The target was a Mutator family transposase from Alphaproteobacteria, or possibly one domain of it.

Target sequence: MDRKDTALEAVLEQLIEHGPGEIASVFARAFELAMQIERERFLGASHYERTPERHGYANGYKPKRIDTPAGTVSVQVPKTAGHGEEPFYPQSLERGRRSVRSVMLAVAEMYVKGVSTRDAEAVMREFGIESLSSSQVSRAAKLLDDELEAWRNRSLGQVKWHCQVDGVMEGR

Starting minibinder: GLSKKERELIEAENDYEYRYMIISAIMKEEIENAKGKKNKKKYEEMEKDAKRRLYPAFMRRVRRILQ

Every structure and every verdict on binding here was predicted by computer, not measured.

## Candidate 1: E29D

The binder mutation E29D made binding more likely, by the model. In the binder's first helix, E29 had only grazed target K113, whereas the shorter D29 formed a salt bridge with it, perhaps because its carboxylate was better placed. This design became the reference for the next comparison.

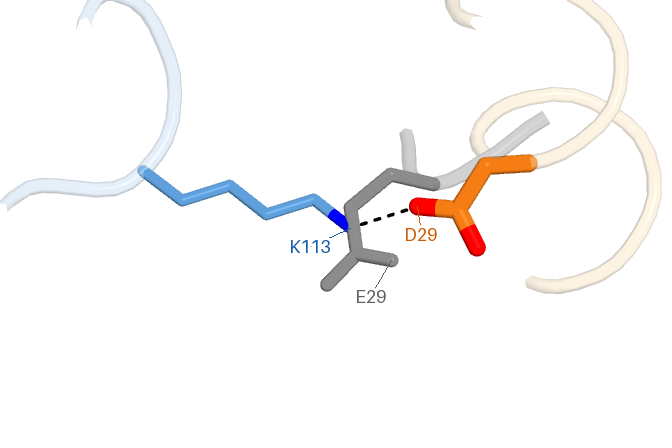
E29D beside target K113, with the old side chain gray, the new one orange and target residues blue. Here and below, any dashes link polar atoms that lie close in one sampled model; some don't hold up in repeat predictions, and the text doesn't count them.

## Candidate 2: Y18Q+I22F

Y18Q+I22F left the predicted likelihood of binding about unchanged. Y18 had rested against target P20, P69, R101 and M104, but Q18 only brushed A70. One helical turn away, F22 kept the contact I22 had made with target L15 and added P20 and M104. The new ring seemed to offset the lost one. The reference stayed.

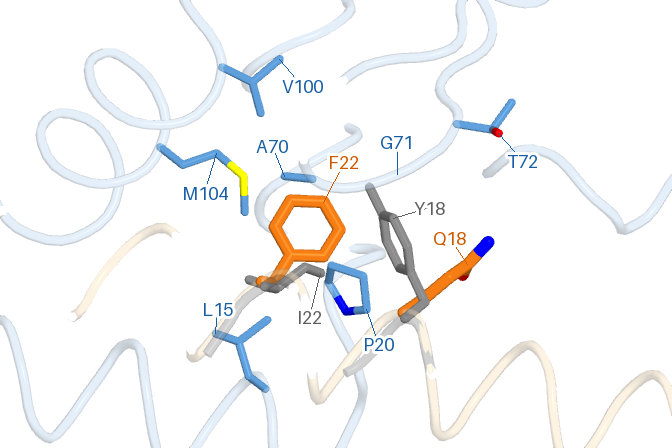
Y18Q+I22F near target L15, P20, A70 and M104, with the old binder overlaid on the new pose.

## Candidate 3: Y18Q

With Y18Q alone, the binder was far less likely to bind, by the model, and could not be placed reliably on the target. Beside candidate 2, this suggested that the patch around target P20 and M104 needed a large hydrophobic side chain, from either position 18 or 22. The mutation was dropped.

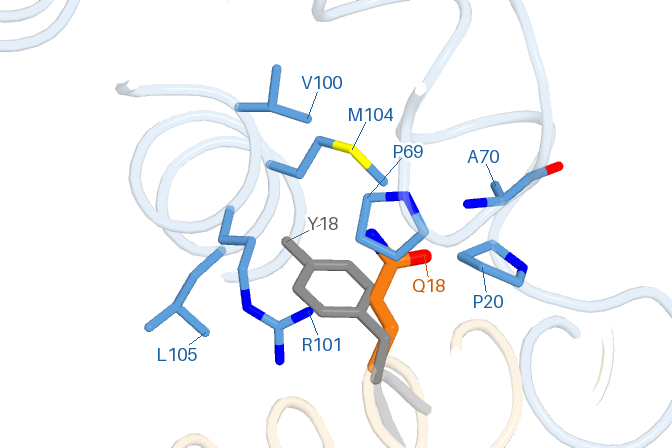
Y18Q overlaid on the earlier pose, near target P20, P69, R101 and M104.

## Candidate 4: Y18Q+M21S+I22F+F58Y

The model rated Y18Q+M21S+I22F+F58Y more likely to bind. Q18 touched target P69, while F22 spread across L15, P20, P69, M104 and L105. M21 had lain against target R101, and the small hydroxyl-bearing S21 hydrogen-bonded to it instead. Position 58, in the second helix, made no lasting contact before or after. The advance over candidate 2 came with M21S and F58Y together, so neither could be credited alone. All four mutations entered the reference.

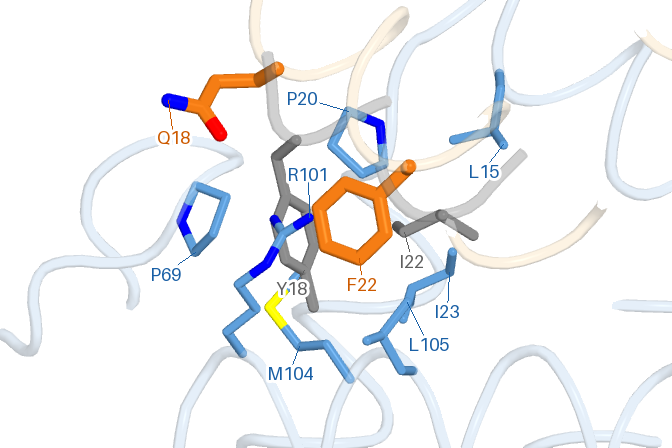
Y18Q and I22F among target L15, P20, P69, R101, M104 and L105.

## Candidate 5: Y43D+R53F

Y43D+R53F made predicted binding much less likely, leaving no dependable pose. Y43 had hydrogen-bonded to target D5 and packed against L8, while R53 had formed salt bridges with target E13 and E17. Aspartate would bring like charges together at D5, and phenylalanine could not pair with glutamates. Either might have done the damage, and neither was kept.

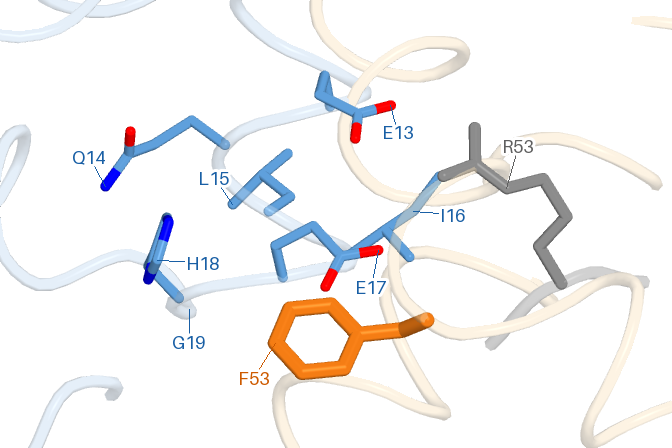
R53F overlaid on the earlier pose, near target E13, I16 and E17.

## Candidate 6: A25D+A57V

A25D+A57V was more likely to bind, by the model. D25 preserved alanine's contact with target L105 and added a salt bridge to R101. V57 lightly touched target I16 and E17, where A57 had made no regular contact. Meanwhile, binder F22 lost target P69 and binder R53 lost its bridge to E17. The new charge pair was a plausible cause of the gain, though it was not tested alone. This became the reference.

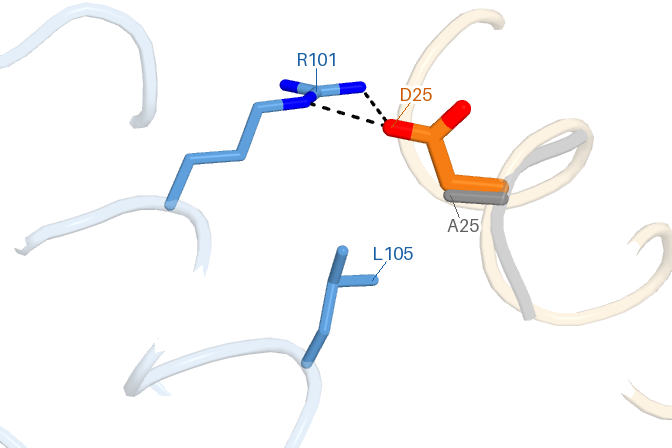
A25D beside target R101 and L105.

## Candidate 7: I26A+E30R+K42R+L54Y

For I26A+E30R+K42R+L54Y, the modelled chance of binding fell steeply, and the pose became uncertain. I26 had packed against target A108 and L54 against I16, while E30 and K42 had paired with target K4 and D5, respectively. Shrinking one hydrophobic residue, enlarging another and reversing a charge beside K4 were all possible causes. The set was discarded.

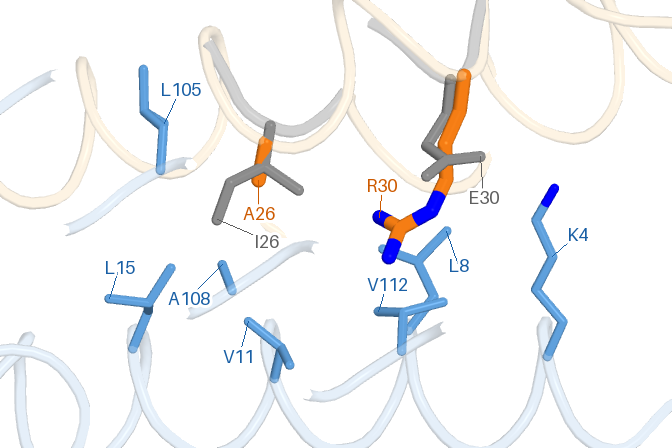
I26A and E30R overlaid on the earlier pose, near target K4, L8 and A108.

## Candidate 8: R53K

After R53K, the binder was about as likely to bind as the reference, by the model. Lysine lost arginine's salt bridge with target E13 but still lay against I16, suggesting that this bridge was dispensable when a long, positive side chain remained. Elsewhere, binder F22 regained target P69, and binder D29 sat near the like-charged target E109. The reference was retained.

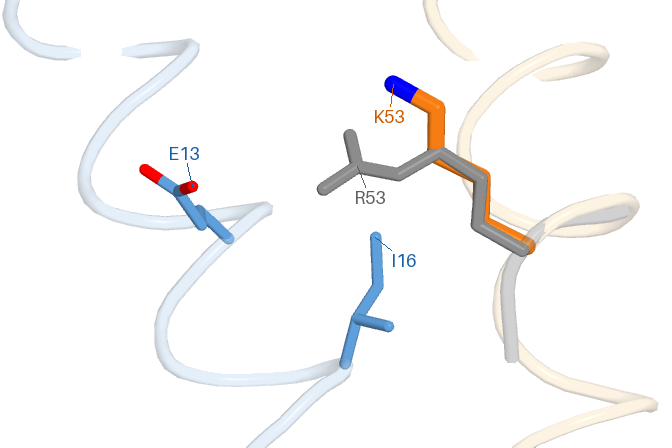
R53K beside target E13 and I16.

## Candidate 9: E30V+R53F

The model judged E30V+R53F far less likely to bind and gave it no trustworthy pose. E30 had paired with target K4 and touched L8, and R53 had paired with E13 and touched I16. Both charges were now gone. R53F had appeared in two steep declines, but always with another mutation, so its own share was unknown. The pair was set aside.

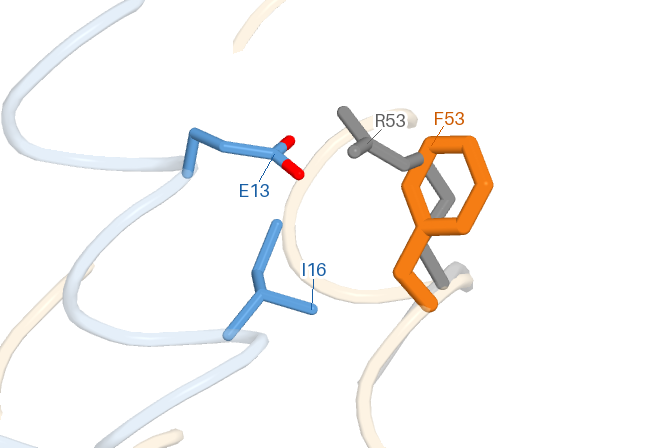
R53F overlaid on the earlier pose, beside target E13 and I16.

## Candidate 10: I23Y

I23Y sharply lowered the predicted likelihood of binding. Tyrosine kept isoleucine's contacts with target L12 and L15 and added V11, and binder R53 picked up target E9 and L12. However, binder D25, I26 and M27 lost their packing against target L105, A108 and L12, respectively. The bulky ring probably shifted the first helix out of its close fit, and I23 was kept.

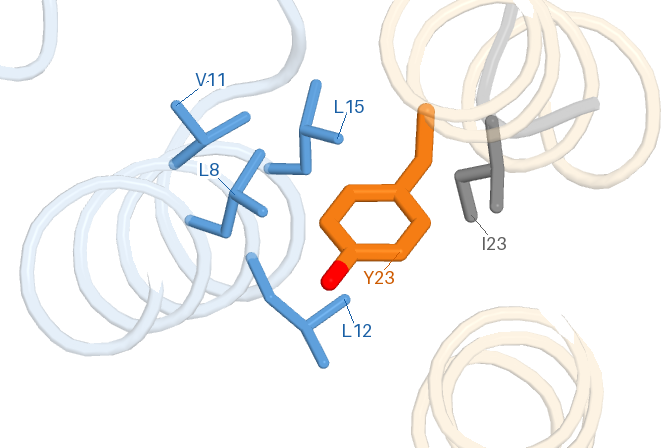
I23Y near target L8, V11, L12 and L15, with the old binder overlaid on the new pose.

## Candidate 11: L54D

Binding was far less likely with L54D, by the model, and no reliable pose emerged. Leucine had covered target I16. Aspartate offered a charge in place of that hydrophobic surface, close to the acidic target E17, which probably explained the loss. The reference kept L54.

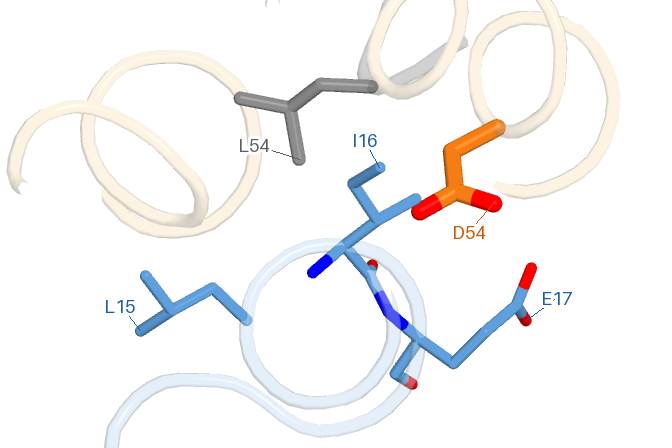
L54D overlaid on the earlier pose, near target L15, I16 and E17.

## Candidate 12: Q18I+D25S

Q18I+D25S was less likely to bind, by the model. I18 still touched target P69 but could not make the hydrogen bond that Q18 had formed to the G71 backbone in this reference. S25 still touched target L105, but its link to R101 was a hydrogen bond instead of a salt bridge. Either polar change could have mattered, and neither mutation was adopted.

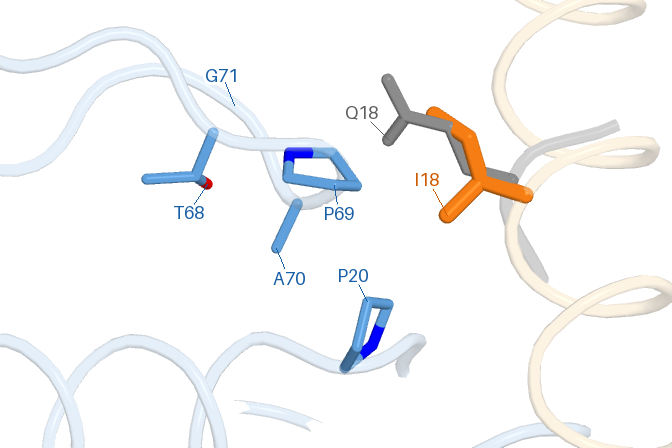
Q18I near target P69, A70 and G71.

## Candidate 13: F22M+Y43Q+R53Y+V57L

F22M+Y43Q+R53Y+V57L came out much less likely to bind in the model, without a well-defined pose. It removed the F22 ring from target L15, P20, M104 and L105, the Y43 ring from D5 and L8, and the R53 charge from E13. It also enlarged V57, at the edge of the interface. These effects could not be separated, and the reference stood.

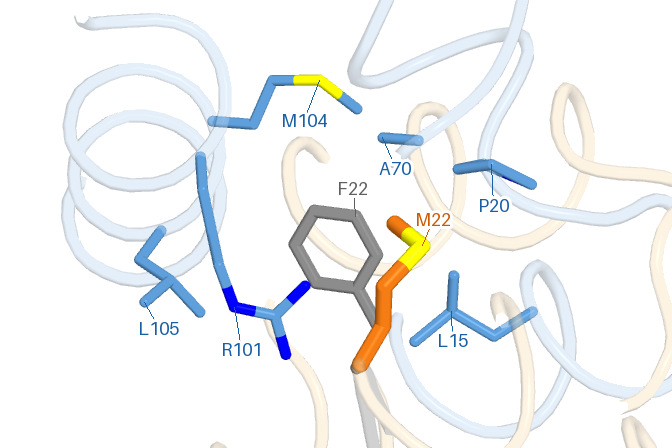
F22M overlaid on the earlier pose, near target L15, P20, M104 and L105.

## Candidate 14: K35D+R53K

With K35D+R53K, the predicted likelihood of binding rose. K53 again gave up the bridge to target E13 while staying against I16. Binder F22 gained target R101, and binder D29 lay near target E109. Since R53K alone had made little difference, K35D appeared to matter, at least in this pairing. Yet position 35, in a loop, had no lasting target contact in either form, so the contacts left its effect unexplained. Both mutations joined the reference.

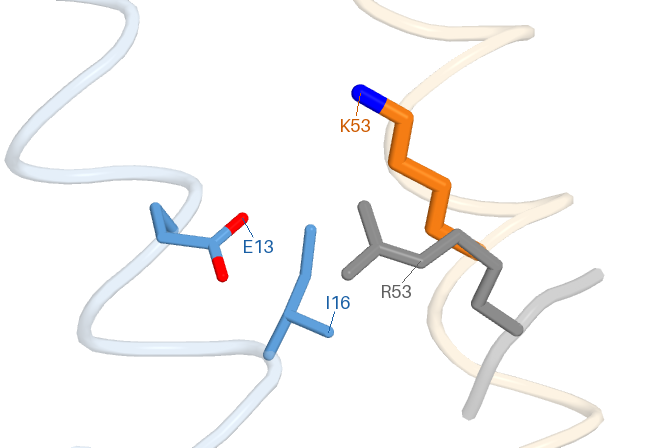
R53K next to target E13 and I16.

## Candidate 15: F22M+Y43W

By the model, F22M+Y43W was far less likely to bind, and its placement was uncertain. Flexible methionine may have covered less of the broad target patch under F22. Tryptophan was larger than Y43 and lacked the hydroxyl suited to bonding with target D5. Neither mutation was tested alone or carried forward.

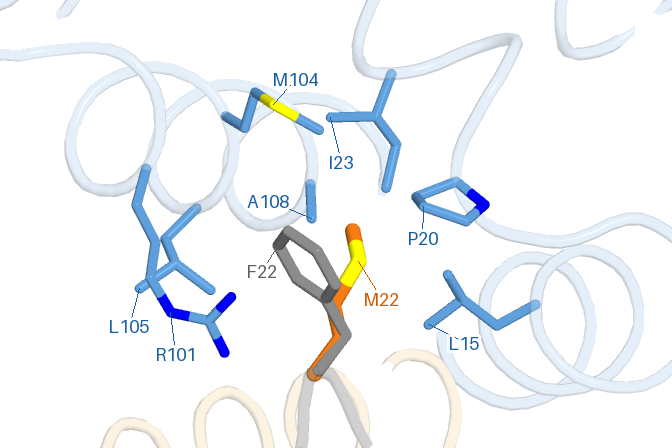
F22M overlaid on the earlier pose, among target L15, P20, R101, M104 and L105.

## Candidate 16: F22R+E30D+M46F+A50I

F22R+E30D+M46F+A50I greatly reduced the modelled chance of binding and yielded no credible pose. R22 put a positive charge into a mostly hydrophobic site bordered by target R101, and D30 shortened a side chain that had touched target L8. M46 had packed against target L8, E9 and L12, and A50 against L12, so their bulkier replacements may have crowded that helix. None was kept.

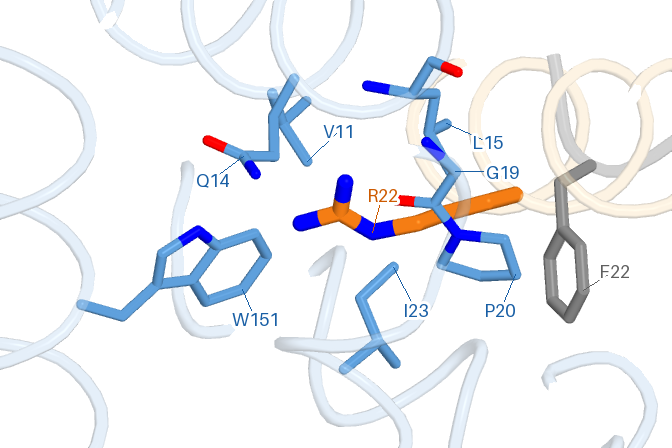
F22R overlaid on the earlier pose, near target L15, G19 and P20.

## Candidate 17: S21T

S21T left the binder far less likely to bind, by the model. Although threonine retained a hydroxyl, it lost serine's hydrogen bond to target R101, and binder F22 lost its contact with R101 too. The extra methyl group may have disturbed the local geometry. S21 was retained.

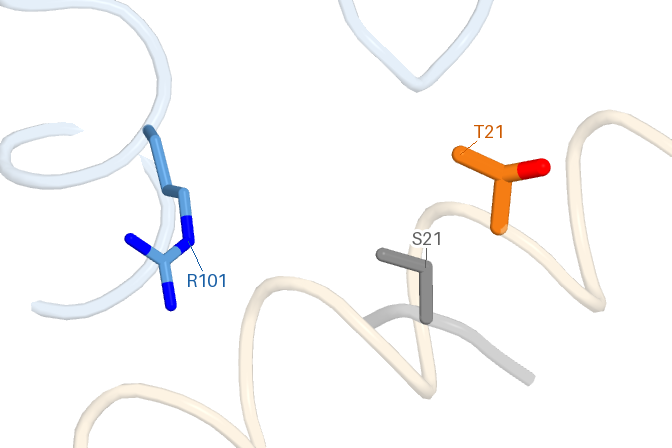
S21T beside target R101.

## What the predictions favored

Candidate 14 was the best design, far more likely to bind than the starting one, by the model. It carried Y18Q+M21S+I22F+A25D+E29D+K35D+R53K+A57V+F58Y, and its interface was predicted with confidence.

Final sequence: GLSKKERELIEAENDYEQRYSFISDIMKDEIENADGKKNKKKYEEMEKDAKRKLYPVYMRRVRRILQ

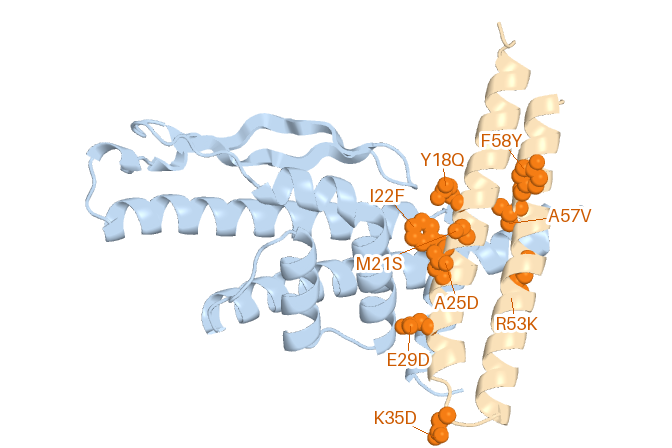
The final complex, with the target pale blue, the binder pale orange and side chains that differ from the start shown as orange spheres.

The predictions favored a closely fitted hydrophobic core. Binder F22 supplied an aromatic ring for the patch around target L15, P20 and M104, making glutamine acceptable at position 18. Aliphatic I23 covered target L12 and L15, and L54 covered I16. Binder I26, M27, M46 and A50 completed the packing, though none was tested alone.

Around this core, the favored design met target R101 with a small hydroxyl at position 21 and a carboxylate at 25, and target D5 with K42 and Y43. Position 53 accepted either arginine or lysine. Aspartate was preferred to glutamate at 29, although its early bridge to target K113 did not persist.

The clearest things to avoid, by the model, were a bulky ring at 23, an acid at 54, threonine at 21, and removing the ring at 18 without supplying one at 22. Replacing F22 or Y43, or making position 53 aromatic, also fared poorly in the predictions, but was only tried alongside other mutations.